The nanobody covered a mostly helical surface of a DUF6966 domain-containing protein from Micromonosporaceae, made up of an early helix, a central turn with its flanking helices, and the end of a late helix where it runs into the tail. All structures and effects on binding here are computational calls, based on how a model judged each interface, and none was measured.

Target: MTRDGIRGGQQRVDVLLDRLTDAEERLHQLGDGHWANWLARDRARVAQGDAYGLEHLKQAFGGMGSINDAYPQDDGAIGATLADIHRLAAQLLADHQAADGPGVHRSPPR

Starting nanobody: QVQLVESGGGLVQVGGSLRLSCVVSGSDFNIDRIGWYRQAPGKRREMVADIIGDDYALYAGSVKGRFTISRDNAKKTSYLQMNNVKPEDTGVYYCRLKDGGSYWGQGTQVTVSS

Predicted starting complex, target first:
């Protein structure tokens, strides 16, 4: 029997949604409607329990032209907030995927 | 010591409904996250639905709107209600408990007949 009925995973979802709201506001203040709208659409998906919201949110991060290319982690409060968003989305997706992964045929290189 | 036992699988006609159950037994663990996965022969195991904490449900796009996941903490049970089933839903359905580690049941077969 759990004492509170609440788990760390649910806390991560709540924090992610809060961070997305913060980042959207700051991005609008900076005049960046593109990334603000991207985050807003994925926040709505996550709030509705659509796993694609987490997948699409992660697509905002990574290489050239990404949101973290535009706002690196050391770029003040917005960079730190976006880094938190990326970490939380990745954690929720990792918990979502099977620990042993799909065991589909792996051709040996021979 | 931790055991997950799925039940409720079987043959169901296209467009029909089926309810799966996963009973968790064992001592001294907290249920942080419990979910359902499925695997068709020759395919990778894929996520179907997770419930995180008490009431946040997360669904794969292929089942959202048709399947509903729930949990009953007092019974340590997760349910997967499958409505409007399609041939693509055929496979072995596994429940998974994520609580410090990852625990799997042995699976229950669902076969959607056309």
């Amino acid at each position: 029997m759990t004492r509170d009925g609440i788990r760390g995973g649910q806390q991560r979802v709540d924090v992610l949604l809060d961070r997305l709201t913060d980042a959207e506001e700051r991005l609008h203040q900076l005049g960046d409607g593109h990334w603000a709208n991207w985050l807003a659409r994925d926040r709505a998906r996550v709030a509705q329990g659509d796993a694609y919201g987490l997948e699409h949110l992660k697509q905002a991060f990574g290489g050239m032209g990404s949101i973290n290319d535009a706002y690196p982690q050391d770029d003040g409060a917005i960079g730190a907030t976006l880094a938190d968003i990326h970490r939380l989305a990745a954690q929720l997706l990792a918990d979502h995927q099977a620990a042993d992964g799909p065991g589909v045929h792996r051709s040996p290189p021979r | 010591q931790v055991q997950l036992v799925e039940s409720g699988g079987g043959l169901v006609q296209v467009g029909g409904s089926l309810r799966l159950s996963c009973v968790v037994s064992g001592s001294d663990f907290n249920i942080d996250r419990i979910g359902w996965y499925r695997q068709a022969p020759g395919k990778r195991r894929e996520m179907v639905a997770d419930i995180i904490g008490d009431d946040y449900a997360l669904y794969a796009g292929s089942v959202k709107g048709r399947f509903t996941i729930s949990r009953d903490n007092a019974k340590k049970t997760s349910y997967l209600q499958m409505n409007n089933v399609k041939p693509e839903d055929t496979g072995v359905y596994y429940c998974r408990l994520k609580d410090g580690g990852s625990y799997w049941g042995q699976g229950t077969q669902v076969t959607v007949s056309s």

Residues are numbered sequentially along each chain, with no antibody numbering scheme. At the start, the binder's CDR2 lay across the target's Gly9 to Val13 and Val46 to Leu54, while CDR1, CDR3 and framework residues met the target's Asp95 to Ala98.

The first design carried Y56I and A57T in CDR2. The binder's Tyr56 had packed against the target's Val13, Val46 and Gly49 and hydrogen-bonded to the Val46 backbone, while Ala57 only grazed Gly49. The modelled interface deteriorated sharply, and no reliable pose emerged. Isoleucine lacks tyrosine's reach and hydroxyl, a plausible cause, although A57T may have contributed.

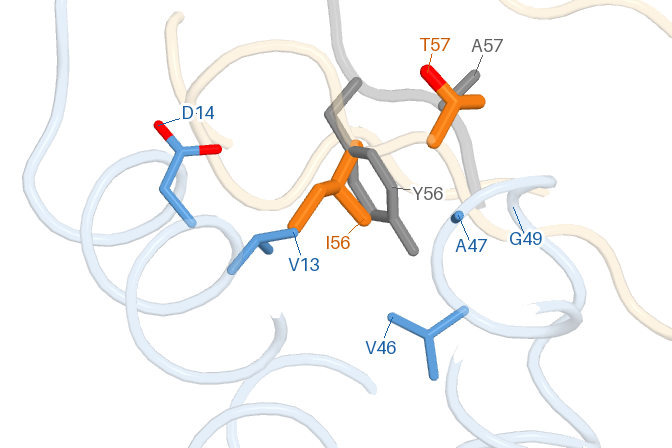
Y56I and A57T overlaid on the earlier pose near target Val13, Val46 and Gly49, with old side chains gray, new ones orange and target residues blue. Dashes in these pictures mark polar contacts in a single prediction; a bond that most other predictions lack is treated as absent in the text.

The next design combined Y56I with N30S and R33Y in CDR1. Asn30 had no steady contact, Arg33 formed a salt bridge with the target's Asp95, and Tyr56 sat against Val13, Val46 and Gly49. This set was expected to hurt badly. The binder could not be placed with confidence, perhaps because a charge pair and an aromatic contact were removed together.

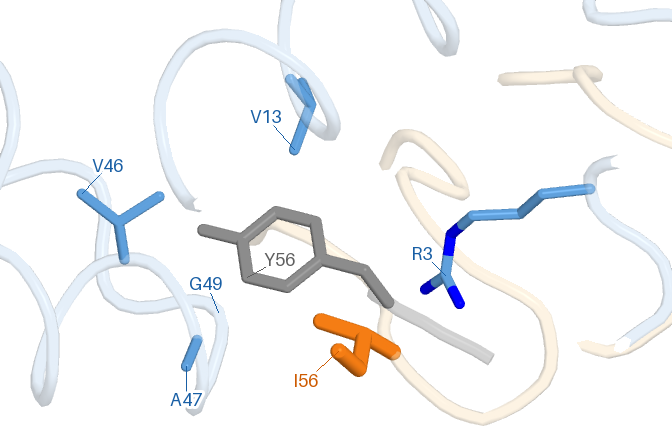
Y56I beside target Val13, Val46 and Gly49.

A57I, K98R and G100Y followed. Ala57 had brushed the target's Gly49; in CDR3, Lys98 packed on Asp95 and Gly100 made no consistent contact. The modelled interface improved, making this the best design so far. The pose shifted, and the binder's Arg33 traded its Asp95 salt bridge for a hydrogen bond to the Ile6 backbone. The binder's Asp50 gained a hydrogen bond to the target's His96, and Ile52 now packed on that histidine. The new side chains themselves touched little, so the gain may have come from this reseating.

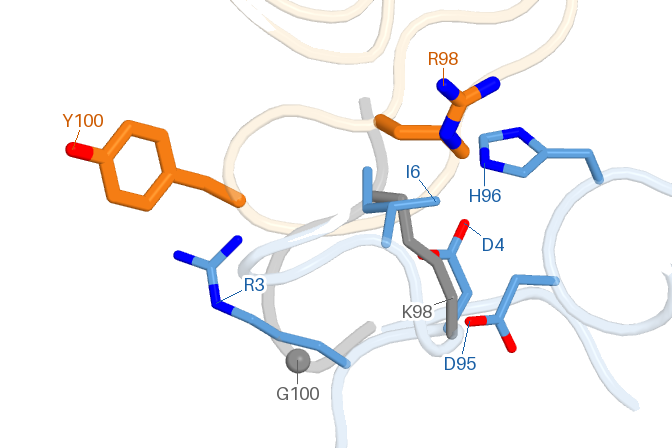
K98R and G100Y with target Ile6, Asp95 and His96.

On that background came Y56I, L58Y and S102M. Tyr56 lay against the target's Gln10, Val13 and Gly49, Leu58 against Gly49, Ala51, Leu54 and His96, and Ser102 had no steady partner. The result was a steep deterioration of the modelled interface, with no trustworthy pose. Shortening one packed side chain while enlarging its neighbour could have spoiled the fit around Gly49.

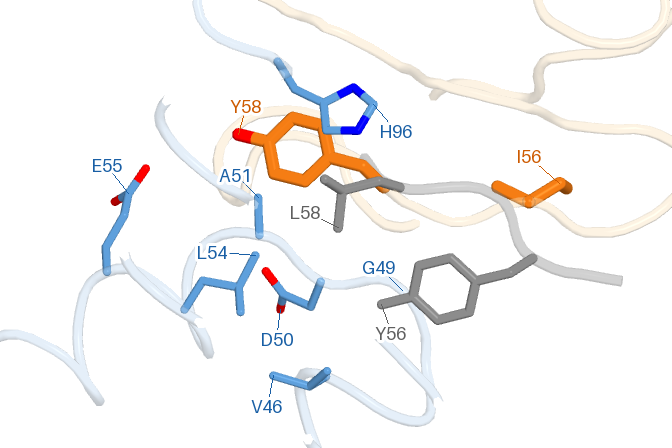
L58Y and Y56I overlaid on the earlier pose, near target Val46, Gly49, Ala51, Leu54 and His96.

Another design paired D50H with S102I. The binder's Asp50 had been hydrogen-bonded to the target's His96, while Ser102 was uninvolved. The pair was expected to hurt. His50 packed on His96 and Ile102 grazed His105. CDR3 gained contacts with the target's Arg3, but framework residues Tyr37 and Arg45 came off Ala98, and Tyr56 lost its packing on Gln10. The bulkier ring at position 50 may have disturbed the surrounding fit.

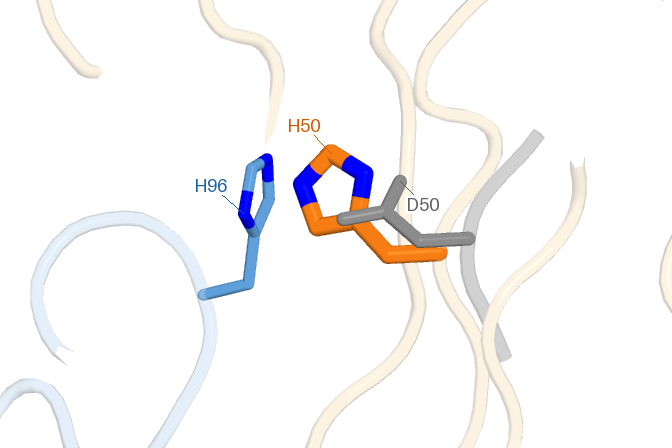
D50H next to target His96.

Then came I52L and R96L. The binder's Ile52 packed on the target's Gly9 and His96 and shared a backbone hydrogen bond with Gln10, while its Arg96 only skimmed Asp95 and Gln97. Here the modelled interface improved, and both mutations joined the best design so far. Leu52 kept the same partners, Leu96 had no steady contact, and framework Lys64 gained packing on Gly49. Leucine's different branching may fit better, but the contacts do not show which mutation mattered.

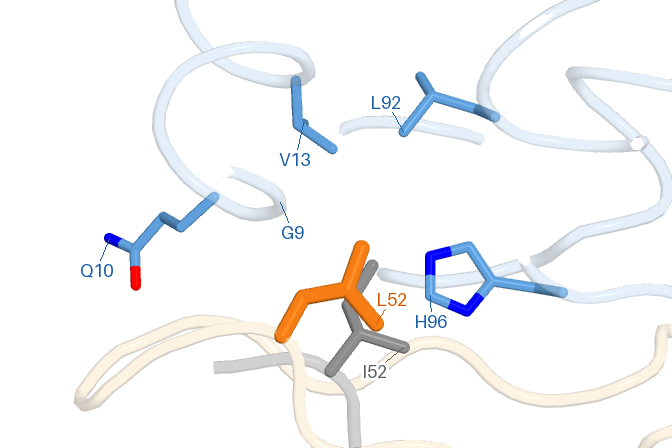
I52L among target Gly9, Gln10, Val13 and His96.

Y56I was next combined with L96R and R98L. The binder's Tyr56 touched Gln10, Val13, Val46 and Gly49, Leu96 had no regular partner, and Arg98 by now hydrogen-bonded to the target's Asp95 backbone. These mutations were expected to hurt severely, and the model settled on no pose. The aliphatic replacements at 56 and 98 cannot donate side-chain hydrogen bonds, which may have loosened two separate parts of the interface.

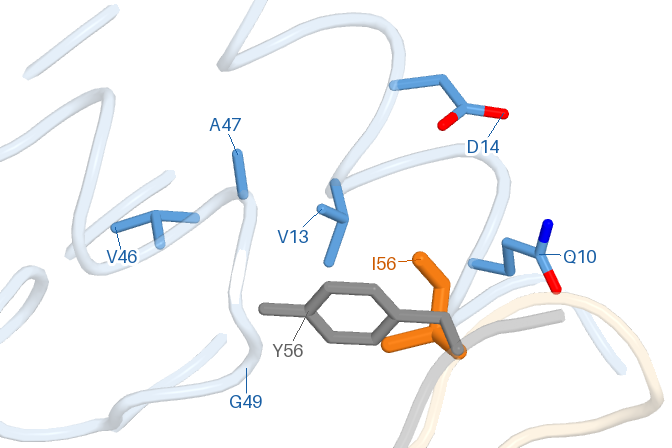
Y56I overlaid on the earlier pose, with target Gln10, Val13, Val46 and Gly49.

D32Y and L52F introduced aromatic rings. Asp32 no longer held a steady contact, whereas Leu52 sat between the target's Gly9 and His96, its backbone bonded to Gln10. The modelled interface deteriorated greatly. No dependable pose was available to inspect, but phenylalanine may be too large for a spot where the two backbones approach so closely.

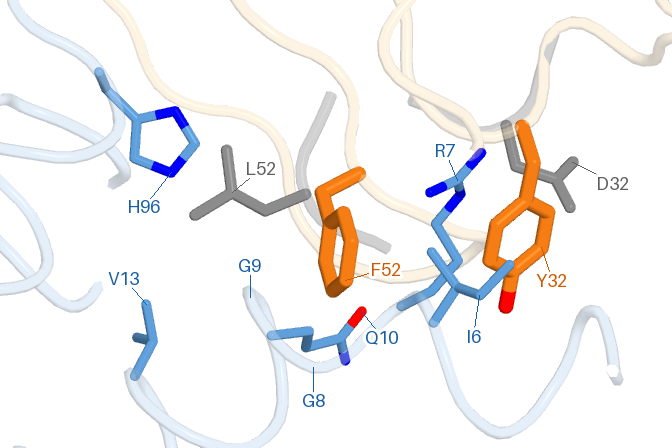
L52F and D32Y overlaid on the earlier pose, near target Arg7, Gly9, Gln10 and His96.

The following design contained D55F, I57L and R98D. Asp55 used its backbone to bond to the target's Gln10, Ile57 grazed Gly49, and Arg98 bonded to the Asp95 backbone. A large deterioration of the modelled interface followed. Phe55 and Leu57 kept the old contacts, but the pose shifted, with Asp98 packing on the target's Arg3 and forming a salt bridge with Arg106. The binder's Tyr37 lost its hydrogen bond to the His96 backbone. The charge reversal may have drawn the binder toward these arginines at the expense of its hold on the helix end.

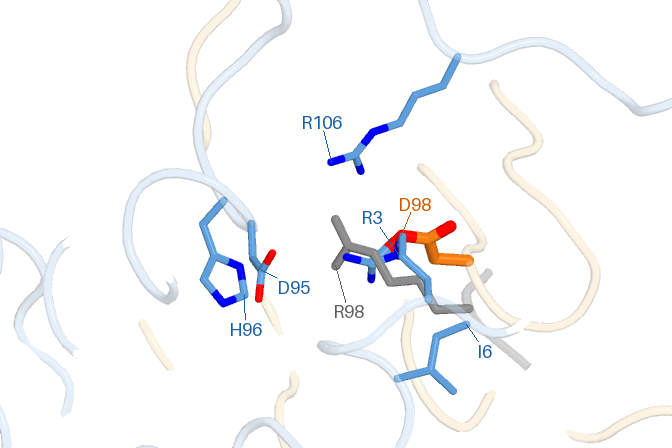
R98D with target Arg3, Asp95, His96 and Arg106.

L52F was also tried with D28Y. Asp28 in CDR1 had no steady contact, and Leu52 occupied its place by the target's Gly9, Gln10 and His96. This pairing was expected to do a great deal of harm. Tyr28 found no partner. Phe52 reached Val13, but the backbone bonds from positions 52 and 55 to Gln10 disappeared, as did Tyr56's packing on Val46. The ring probably wedged CDR2 away from the target, which would fit the earlier L52F design too.

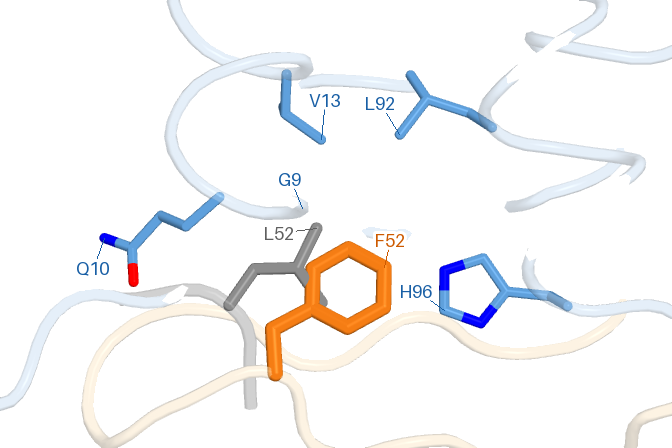
L52F among target Gly9, Gln10, Val13 and His96.

R33T and Y56D made up the next design. Arg33 now rested against the target's Arg7, close to a like charge, and Tyr56 spanned Gln10, Val13, Val46 and Gly49. The modelled interface deteriorated drastically, leaving no credible pose. Any relief of repulsion was apparently outweighed, perhaps because a short, charged aspartate suits the two valines poorly.

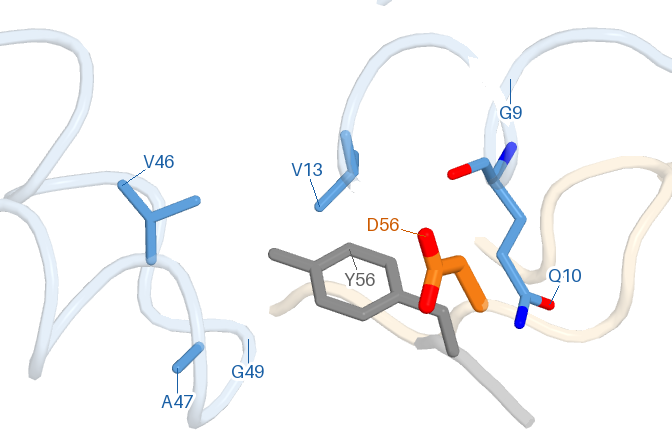
Y56D overlaid on the earlier pose, near target Gln10, Val13, Val46 and Gly49.

Another design joined R33Y to L58E. Arg33 lay against the target's Arg7, and Leu58 packed on Gly49, Ala51 and Leu54. Together the mutations were expected to hurt heavily, and the binder's placement became uncertain. Burying a carboxylate on that nonpolar patch would be costly, though R33Y could share the responsibility.

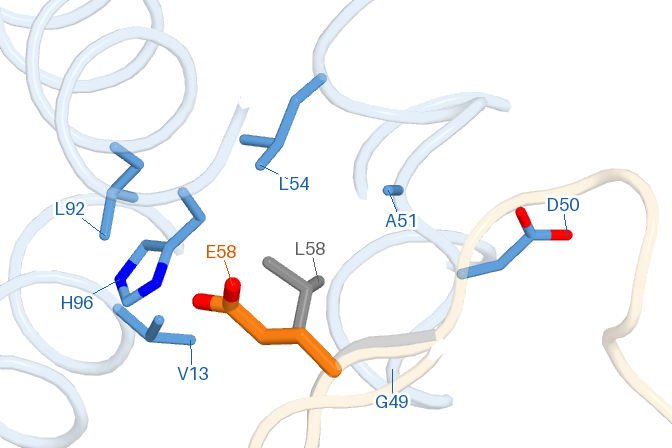
L58E overlaid on the earlier pose, with target Gly49, Ala51 and Leu54.

L58I came with D99Q. Leu58 covered the same patch of Gly49, Ala51 and Leu54, while Asp99 in CDR3 just reached the target's Ile6. The modelled interface suffered a major deterioration, with no well-defined pose. Isoleucine is as hydrophobic as leucine but branches nearer the backbone. Along with the tyrosine and glutamate designs, this suggested that shape matters at position 58, although none changed it alone.

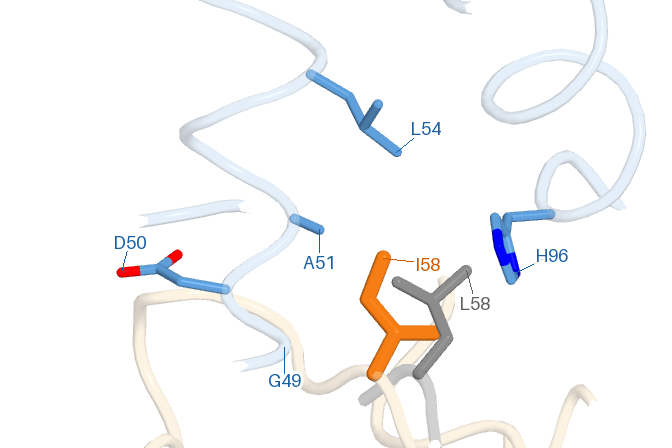
L58I beside target Gly49, Ala51 and Leu54.

Next were F29L, N30I and G53N. Phe29 had no steady contact, Asn30 brushed the target's Arg3, and Gly53 lightly touched Gln10. The expected harm was large. Ile30 packed on Arg3 and Asn53 on Gln10, but the backbone hydrogen bonds from the binder's Leu52, Asp54 and Asp55 to Gln10 were all lost. Glycine probably allowed a close approach or a loop shape that asparagine could not keep.

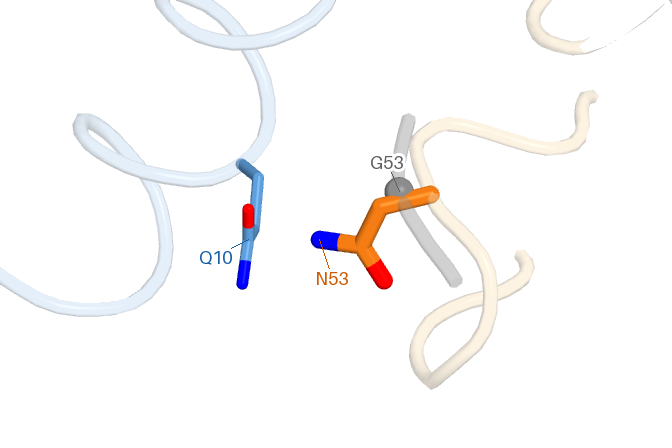
G53N next to target Gln10.

D32R, Y59R and Y100F were then tested together. Asp32 had no steady partner, Tyr59 made backbone-to-backbone bonds with the target's Gly49 and Ala51, and Tyr100 grazed Met1. The modelled interface deteriorated. Arg59 preserved the backbone bonds and the other new residues made no steady contact, but the binder's Lys64 lost its hold on Gln48 and Gly49. A new positive charge nearby may have displaced that lysine.

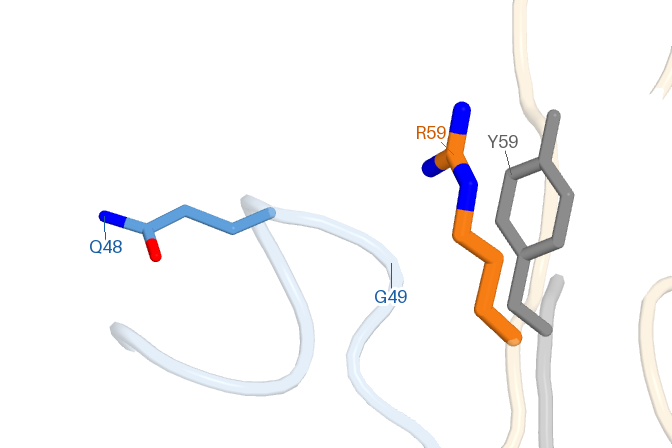
Y59R near target Gln48 and Gly49.

A further design carried I31L, R33F and Y100G. Ile31 made no consistent contact, Arg33 packed on the target's Arg7, and Tyr100 brushed Met1. The combination was expected to hurt considerably. The pose moved, Phe33 found no steady partner, Gly100 grazed Met1 and Arg3, and the binder's Tyr56 came off Val46. Removing the like-charge pair was again not enough, and the contacts do not single out a cause.

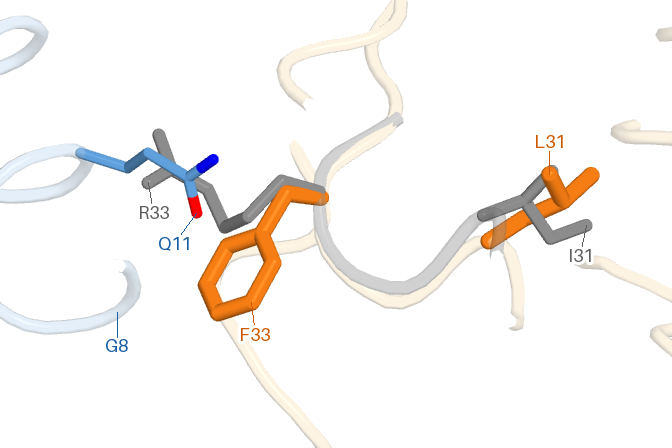
R33F and I31L near target Gly8 and Gln11, with the old binder overlaid on the new pose.

F29S was paired with D50V. Phe29 had no steady contact, and Asp50 hydrogen-bonded to the target's His96. These mutations were expected to help, and they were kept in the best design so far. Ser29 still had no partner, while Val50 packed on His96. A compact nonpolar side chain may fit there without the cost of burying a charge or the bulk of the histidine tried earlier, though F29S could have contributed indirectly.

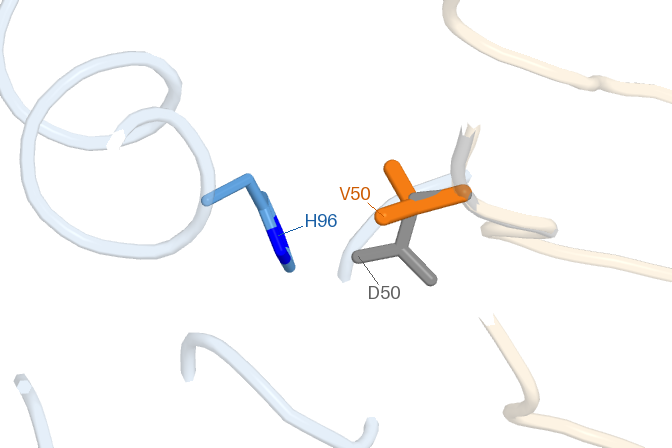
D50V beside target His96, with the old binder overlaid on the new pose.

That design was the best overall, carrying F29S, D50V, I52L, A57I, R96L, K98R and G100Y. Its modelled interface was confidently placed and greatly improved over the start.

Final nanobody: QVQLVESGGGLVQVGGSLRLSCVVSGSDSNIDRIGWYRQAPGKRREMVAVILGDDYILYAGSVKGRFTISRDNAKKTSYLQMNNVKPEDTGVYYCLLRDYGSYWGQGTQVTVSS

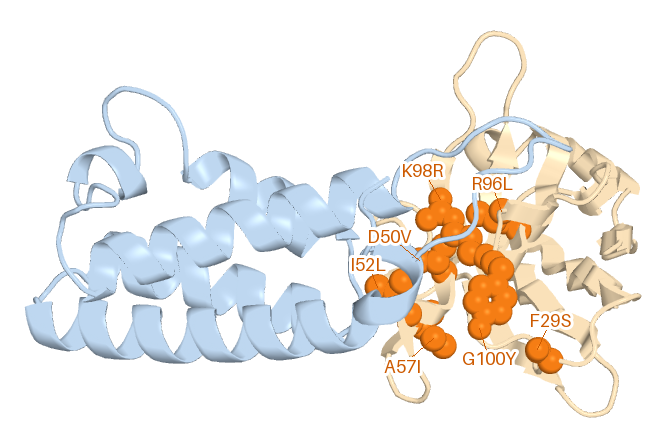
The final complex, with the target pale blue, the binder pale orange and side chains that differ from the start as orange spheres.

The predictions favor a binder whose CDR2 fits closely against this target, with the caveat that every design changed several residues at once. They favor tyrosine at binder position 56, covering the target's Val13 and Val46 and bonding to the Val46 backbone, and leucine at 58 on Gly49, Ala51 and Leu54. Around the target's His96, they favor modest aliphatic side chains, Val50 and Leu52, while keeping Gly53 appears to preserve the backbone bonds to Gln10. The binder's Tyr59 and Lys64 hold the turn from Gln48 to Ala51, and its Tyr37, Met47, Arg98 and Trp104 hold the helix end and tail from Asp95 to Pro102.

The models argue against rings at 50 or 52, a side chain at 53, isoleucine or aspartate at 56, and any of the tested replacements for Leu58 or Arg33. They also disfavor an acid at 98, and more generally new contacts with the target's Arg3 or Arg106 that come at the cost of the central fit.